Interviewer: This site on a bacterial CMP/dCMP-type deaminase domain-containing protein mixes greasy side chains with charges and exposed backbone, so a binder must cover the former without stranding the latter.

The target is MIYMNQEIKEKLMRLAMKEAAKATKRGNPPFGAVLTDMDGNLIAKDYNTTNSKTDPTAHAQMNLIRQVTKKLKSQNLSDYCLVSNAQDCSMCFDAAIKANIKNFIFGYAEDHTLTPKITVFEMNERCEQKANIETGILKEECQKQIEEARKIVK

The starting antibody Fv is VH: EVQLVQSGAEVKKPGESLKISCKGSGYSFTNYQIGWVRQMPGKGLEWMGIINPYSGRTRYSPSFQGQVTISADKSITTAYLQWSSLKASDTAMYYCARFVPFYGEKNTMLWGQGTLVTVSS VL: DIVMTQTPLSSPVTLGQPASISCRSSQSLDGIIRGSALSWLQQRPGQPPRLLIYEASKRASGVPDRFSGSGAGTDFTLKISRVEAEDVGVYYCMQSGGYPITFGGGTKVEIK

Folding the sequences together gives this model.
Amino acid sequence: MIYMNQEIKEKLMRLAMKEAAKATKRGNPPFGAVLTDMDGNLIAKDYNTTNSKTDPTAHAQMNLIRQVTKKLKSQNLSDYCLVSNAQDCSMCFDAAIKANIKNFIFGYAEDHTLTPKITVFEMNERCEQKANIETGILKEECQKQIEEARKIVK
Amino acid sequence: EVQLVQSGAEVKKPGESLKISCKGSGYSFTNYQIGWVRQMPGKGLEWMGIINPYSGRTRYSPSFQGQVTISADKSITTAYLQWSSLKASDTAMYYCARFVPFYGEKNTMLWGQGTLVTVSS
Amino acid sequence: DIVMTQTPLSSPVTLGQPASISCRSSQSLDGIIRGSALSWLQQRPGQPPRLLIYEASKRASGVPDRFSGSGAGTDFTLKISRVEAEDVGVYYCMQSGGYPITFGGGTKVEIK
Repeated sequence: MIYMNQEIKEKLMRLAMKEAAKATKRGNPPFGAVLTDMDGNLIAKDYNTTNSKTDPTAHAQMNLIRQVTKKLKSQNLSDYCLVSNAQDCSMCFDAAIKANIKNFIFGYAEDHTLTPKITVFEMNERCEQKANIETGILKEECQKQIEEARKIVK
Repeated sequence: EVQLVQSGAEVKKPGESLKISCKGSGYSFTNYQIGWVRQMPGKGLEWMGIINPYSGRTRYSPSFQGQVTISADKSITTAYLQWSSLKASDTAMYYCARFVPFYGEKNTMLWGQGTLVTVSS
Repeated sequence: DIVMTQTPLSSPVTLGQPASISCRSSQSLDGIIRGSALSWLQQRPGQPPRLLIYEASKRASGVPDRFSGSGAGTDFTLKISRVEAEDVGVYYCMQSGGYPITFGGGTKVEIK
């Protein structure tokens, strides 16, 4: 259960957007993420490194999960919330589910470039235990950020 | 002008109920948690519990679980600490404190002035 | 519960001389990106506690630079480089790395 008000969610989304800007600055797709507890305390942050590491799996969310599970020496992240400037791709959502993450906040969730075109909403409907998914936090700002960055980085 | 203002000192008898208050002003009340801390005469600080005023969720120290009730009314930006039946051993100074979630920025923790509760026959 | 052990219990100091207070936690307070979840509080006589240091070493707003915190893991230190008369009071370490939040037993700083 997320115990954060709208203002806290927006502050965390701005931190995810700051990570996305780091990705863009380094020539990567414009995606960033943060992990928090349910009260909004920042636990970790990361950004997309697919181009810089020549690794198609090095999405912000994947890097973040690997960072945190290694540091905590635990595969179980059930007490945390994953905040991303865009909807997770199917790989990232599945990885988060495997890590027992049950709470997700997305900025711009209508991204047309998901590959494959499988939404977290479709995946969540098939889950035995459903994740809590919120969208639209700073939606227009996230959309603008992604669109501007795509003019520079594909 | 960001402040926590607590209700005034109380003199009570064992067995009586009591509800003391902590009013936050000058900031967005639901952005922060409110914790309660006991200080017995001449002793150190003891964390009693904390409330998230947005959700109403509470967490108590094991020592205080079942001994007190922490609540909040966000419409009047006030947190409460409540006993159903006071004991002489509840004589203490009680502080509320505003706890700040970590955002990678400054910690602006803030304390109320304290409420002295005296429980005697 | 994380046990916080604070030494010394009393620190009488000559005005203008340094003071050093130690705090040890029963388990690590380190975060992944957050500094150690260790704070130092000052309680002057007759006053509520006041935040001095958070994340082991960061000074809160309005705290003079003669106060400094250091340490990581389980061992932490608060130093006052030159004790002034207004520094008289009781100092507590507080951990917020795990629930319940717990305090050290306090160190009384006084002018001798």

Designer: All structures and outcomes here are computed predictions, untested by experiment. HC and LC mark the antibody's heavy and light chains, each numbered sequentially.

Interviewer: HC Asn52 hydrogen-bonds to the target's Asp39 and Tyr3 backbone. Can I put leucine in its place without losing binding?

Designer: No, predicted binding drops sharply, with no reliable pose. Leucine is similar in size but cannot make either bond, which probably leaves those polar partners unsatisfied.

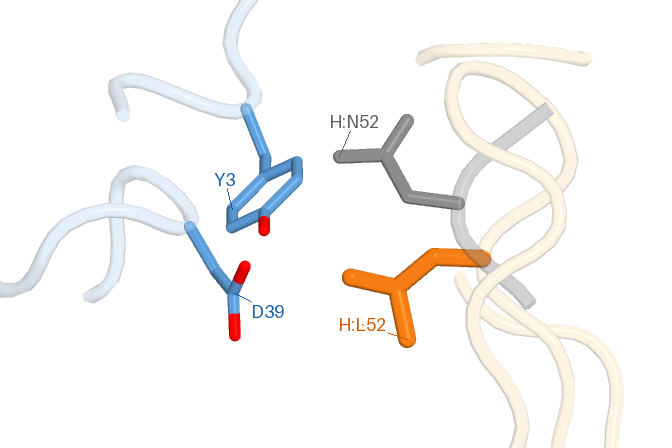
Leucine (orange) in place of HC Asn52 (gray), with target Tyr3 and Asp39 (blue). Throughout, dashed lines are the polar contacts of just the one model drawn; the text counts only contacts that most of the models share.

Interviewer: HC Arg57 lies against target Tyr3 and salt-bridges Asp39, while LC Ile33 covers target Leu42 through Lys45. With serine and leucine in their respective places, is binding up, down or flat?

Designer: Far down, in the prediction, and the docking becomes uncertain. Losing the salt bridge is a plausible cause, but the two swaps cannot be separated.

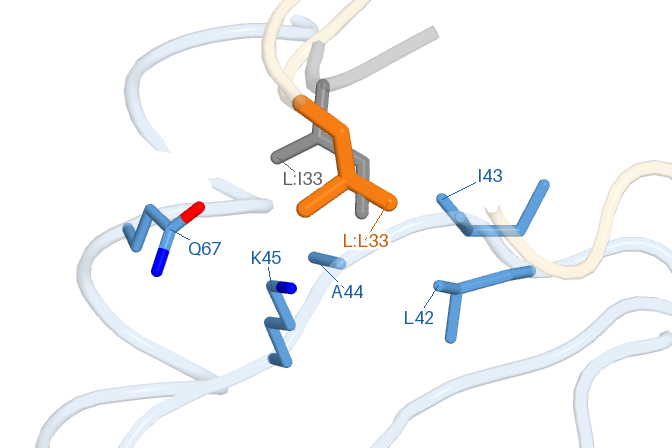
Leucine in place of LC Ile33, with target Leu42 through Lys45.

Interviewer: HC Tyr54 rests on target Tyr3, Met4 and Asn5, and HC Pro101 grazes target Asp39 through Asn41. Should leucine in place of Tyr54, with tyrosine in place of Pro101, boost binding?

Designer: No, expect a decline. The leucine misses target Tyr3, and the new tyrosine only brushes Asn41. HC Phe102 gains target Ile8 but loses its backbone bond to Asn41. Either reduced aromatic packing or a shifted loop could be responsible.

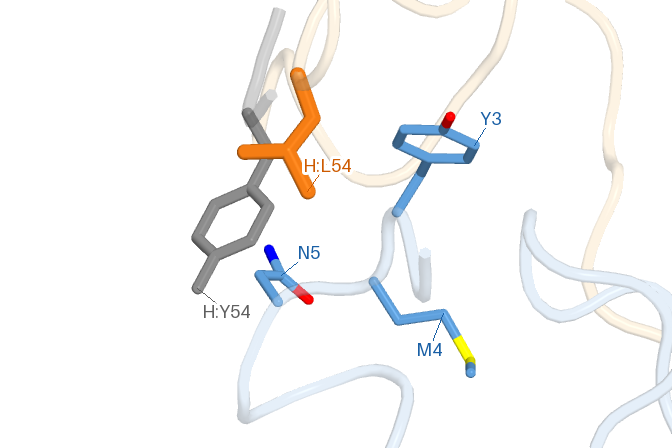
Leucine in place of HC Tyr54, with target Tyr3, Met4 and Asn5.

Interviewer: HC Phe102 packs against target Leu42, and its backbone hydrogen-bonds to Asn41 and Leu42. Is complex formation favoured or disfavoured by lysine in its place?

Designer: Disfavoured, as modelled. The backbone bonds survive but the packing goes, suggesting that the ring supplies hydrophobic contact a charged, flexible chain cannot.

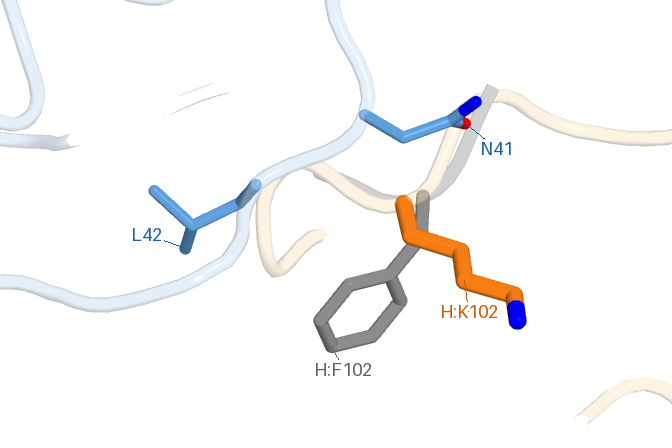
Lysine in place of HC Phe102, with target Asn41 and Leu42.

Interviewer: HC Asn31 hydrogen-bonds to target Asn5 and Glu7, and HC Arg59 skims target Asp39. How would you categorise alanine in place of Asn31 plus asparagine in place of Arg59?

Designer: Strongly affinity-reducing, by prediction. The alanine touches target Ile8, the new asparagine finds no lasting partner, and LC Ile32 loses target Val68. The missing hydrogen bonds probably matter, though either swap may contribute.

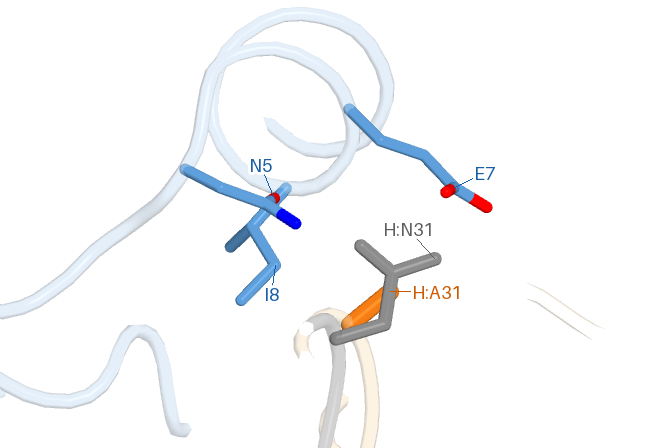
Alanine in place of HC Asn31, with target Asn5, Glu7 and Ile8.

Interviewer: Take tyrosine in place of HC Asn31 and leucine in place of HC Phe102, changing the partners of target Asn5, Glu7 and Leu42. Is that mutant tighter or looser?

Designer: Predicted to be much looser, with no dependable pose. Tyrosine may be too bulky for the polar niche, or leucine a poor substitute for the ring. The starting design remains the reference.

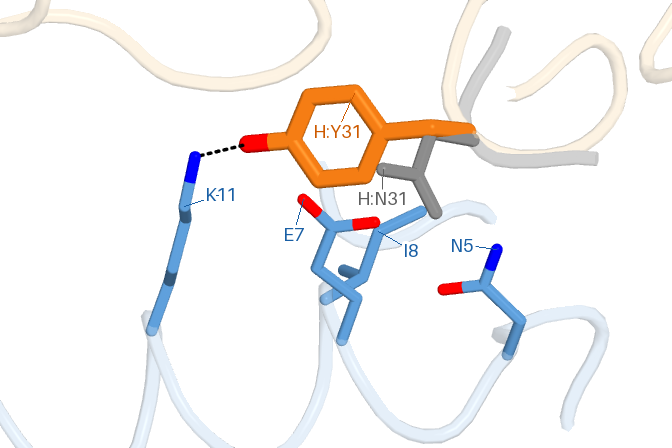
Tyrosine in place of HC Asn31, with target Asn5, Glu7, Ile8 and Lys11.

Interviewer: LC Gly31 has no consistent contact with the target. Can I order leucine in its place without worrying about binding?

Designer: Yes, binding is expected to improve, and this mutant becomes the reference. The leucine makes no lasting contact either, but HC Gln33 now meets target Asp39. Replacing flexible glycine may restrict the LC loop's shape, an indirect effect.

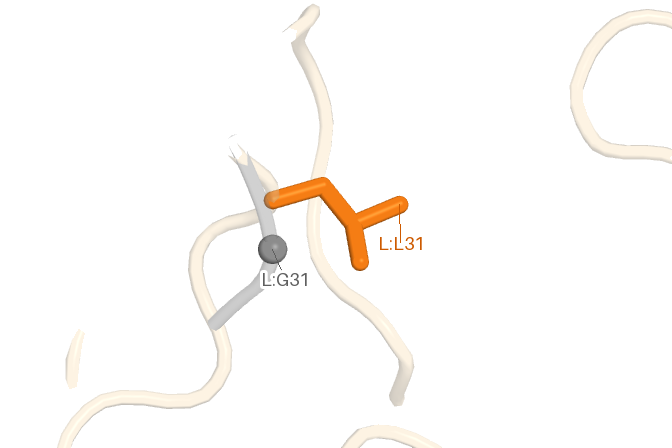
Leucine in place of LC Gly31.

Interviewer: In this reference, HC Phe102 only grazes target Gly40 and Asn41. With lysine in its place here, is binding up, down or flat?

Designer: Computed binding is far down. Lysine merely brushes target Ile8 and Gly40 through Leu42, and HC Thr30 loses its backbone bond to target Asn5. A charge seems unwelcome beside these hydrophobic residues in either background.

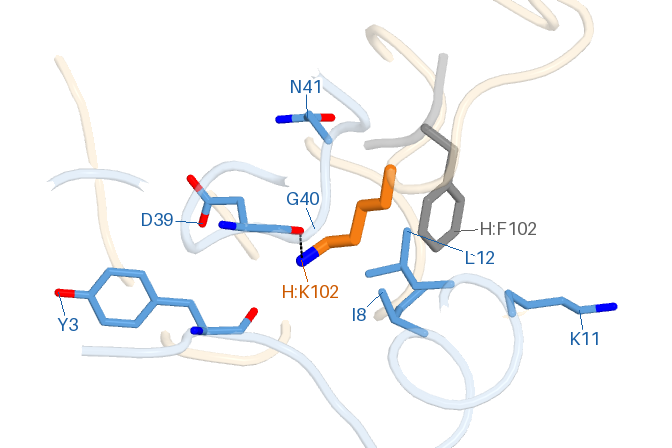
Lysine in place of HC Phe102, with target residues including Ile8, Gly40 and Asn41.

Interviewer: LC Asp30 lightly touches target Lys71, and LC Arg34 has no regular target partner. Should I expect a boost from glutamate in place of Asp30 plus glycine in place of Arg34?

Designer: Yes, a boost is predicted, and both swaps join the reference. Neither new residue holds the target, but the LC Ile32 backbone gains a hydrogen bond to target Lys71. The loop may settle better, through either swap or both.

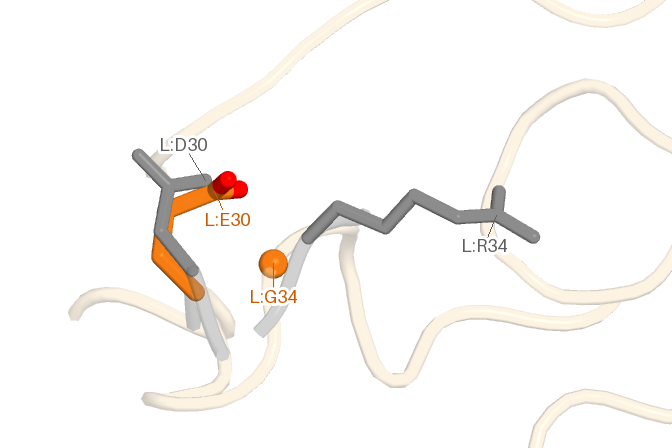
Glutamate in place of LC Asp30 and glycine in place of LC Arg34.

Interviewer: Besides making that bond, LC Ile32 nestles among target Ile43, Val68, Lys71 and Leu72. Does tryptophan in its place favour or disfavour the complex?

Designer: The modelled complex is heavily disfavoured, and no trustworthy arrangement emerges. The double ring is probably too large for this patch between helix and strand.

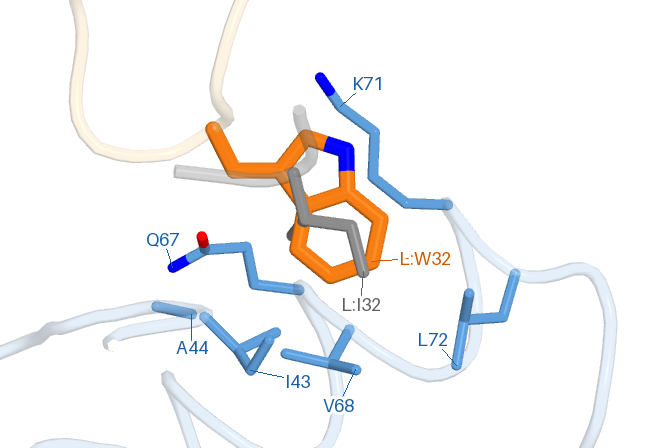
Tryptophan in place of LC Ile32, with target Ile43, Val68, Lys71 and Leu72.

Interviewer: On that same patch, is phenylalanine in place of LC Ile32 affinity-enhancing, reducing or neutral?

Designer: Strongly reducing, as computed. The ring reaches target Ala44 but gives up Val68 and the bond to Lys71. Neighbouring LC Ile33 loses its backbone bond to target Ile43 and its packing against Ile43 and Lys45. Even one ring seems to displace the loop, so hydrophobicity alone is not enough.

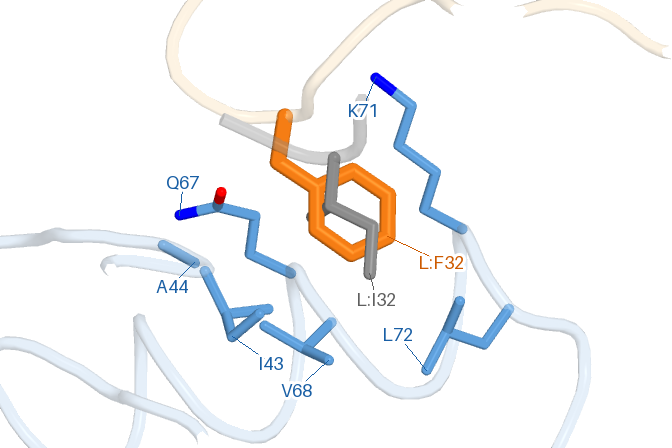
Phenylalanine in place of LC Ile32, with target Ile43, Ala44, Val68, Lys71 and Leu72.

Interviewer: HC Tyr32 makes no persistent target contact. Is the mutant with aspartate in its place tighter or looser than the reference?

Designer: Looser, by prediction. Aspartate also stays off the target, yet HC Phe102 loses its backbone bonds to target Asn41 and Leu42, both present in this reference, and LC Ile32 loses its bond to target Lys71. The tyrosine may brace the binding loops from within.

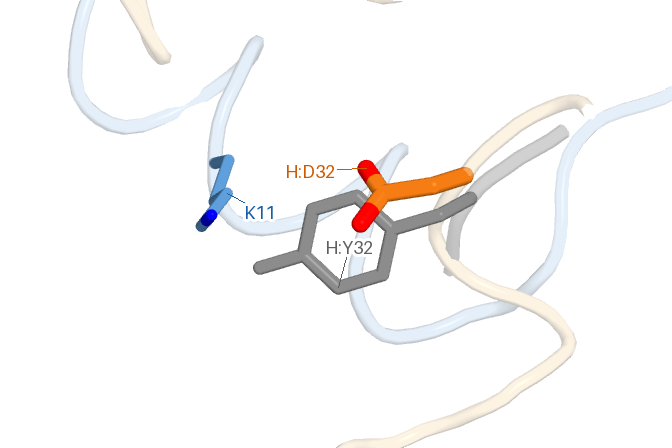
Aspartate in place of HC Tyr32, with target Lys11.

Interviewer: HC Ser28 just reaches target Glu7. Can I put arginine in its place without losing binding?

Designer: Yes, predicted binding holds about steady, so the reference stays. Arginine forms a salt bridge with Glu7, but the cost of shedding water and fixing a long side chain may cancel the gain.

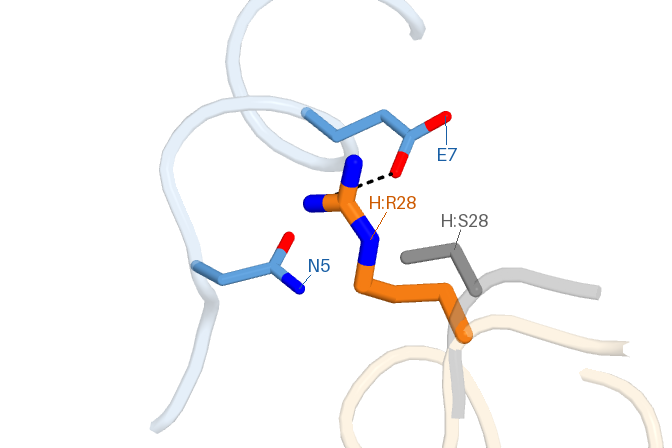
Arginine in place of HC Ser28, with target Asn5 and Glu7.

Interviewer: HC Pro53 has no stable contact with the target. Threonine in its place: up, down or flat?

Designer: Up, in the prediction, and the swap is carried forward. Threonine does not engage the target either, so contacts don't explain the gain. It might let neighbouring HC Asn52 and Tyr54 sit more comfortably.

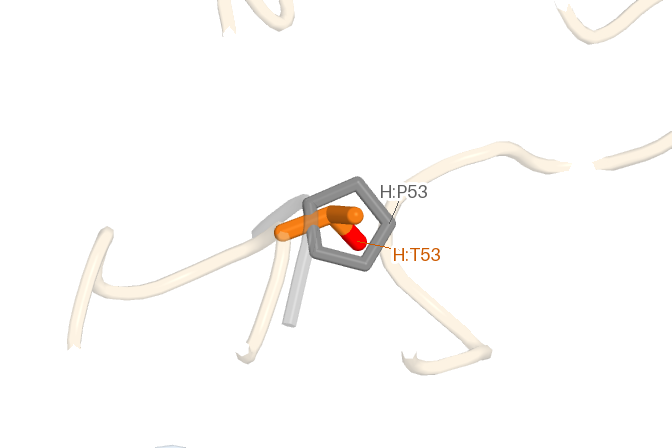
Threonine in place of HC Pro53.

Interviewer: LC Gly97 also lacks a steady target partner. Should lysine in its place boost binding?

Designer: No, expect essentially no change, and the reference keeps glycine. Lysine finds nothing to hold on the target and may simply face solvent.

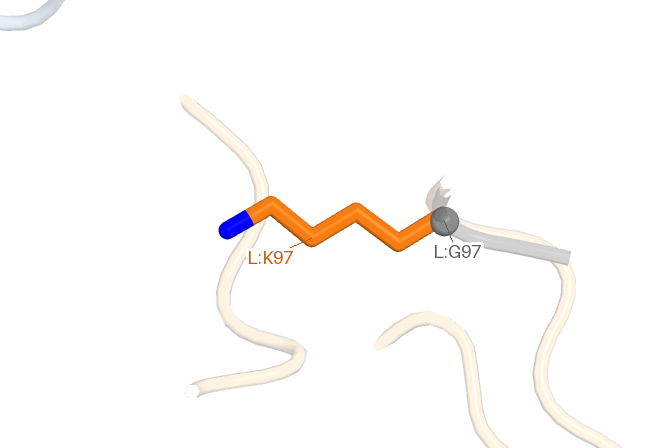
Lysine in place of LC Gly97.

Interviewer: LC Ile32 sits against target Ile43, Val68, Lys71 and Leu72. Is the complex favoured or disfavoured by aspartate in its place?

Designer: Greatly disfavoured, as modelled, with no convincing pose. Despite the nearby lysine, burying a carboxylate on this greasy surface is probably costly. Together with the aromatic mutants, this suggests that both shape and hydrophobicity matter.

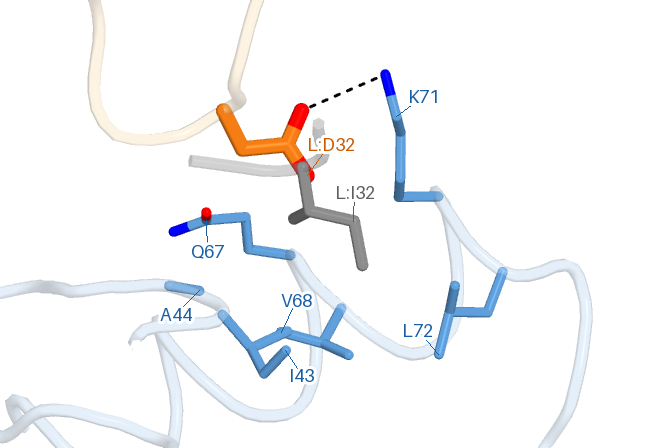
Aspartate in place of LC Ile32, with target Ile43, Val68, Lys71 and Leu72.

Interviewer: Which design comes out best overall?

Designer: The one with threonine in place of HC Pro53 and, on LC, glutamate in place of Asp30, leucine in place of Gly31 and glycine in place of Arg34. It is predicted to bind far better than the start, with a confidently modelled interface.

Its sequence is VH: EVQLVQSGAEVKKPGESLKISCKGSGYSFTNYQIGWVRQMPGKGLEWMGIINTYSGRTRYSPSFQGQVTISADKSITTAYLQWSSLKASDTAMYYCARFVPFYGEKNTMLWGQGTLVTVSS VL: DIVMTQTPLSSPVTLGQPASISCRSSQSLELIIGGSALSWLQQRPGQPPRLLIYEASKRASGVPDRFSGSGAGTDFTLKISRVEAEDVGVYYCMQSGGYPITFGGGTKVEIK

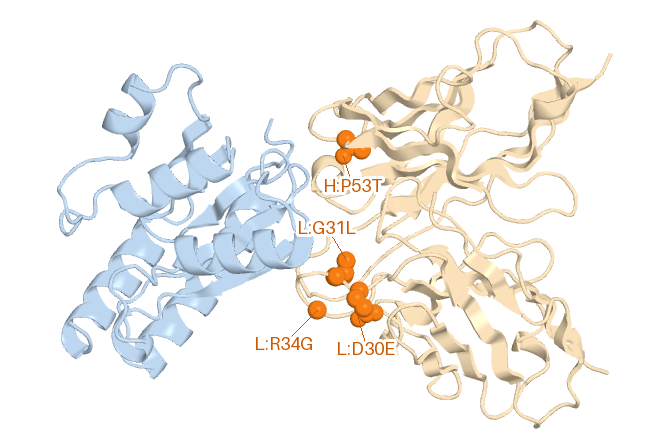
The final complex, with the target pale blue, the binder pale orange and the changed side chains as orange spheres.

Interviewer: So what does this target want from a binder?

Designer: The predictions favour polar partners for its polar groups: HC Thr30 and Asn31 at target Asn5, with Asn31 also reaching Glu7, and HC Asn52 and Arg57 at target Asp39. Aromatics supply packing, with HC Tyr54 on target Tyr3 through Asn5, HC Phe102 on target Leu42, and HC Tyr103 on target Ile8, Lys11 and Leu12. Compact, branched LC Ile32 and Ile33 cover the target's strand around Ile43 and the adjacent helix. The evidence is clearest for HC Asn52, HC Phe102 and LC Ile32, each swapped alone.

The predictions argue against rings or a negative charge at LC Ile32, lysine at HC Phe102, leucine at HC Asn52 and aspartate at HC Tyr32. They favour keeping the contact residues and varying their loop neighbours, where every computed gain arises.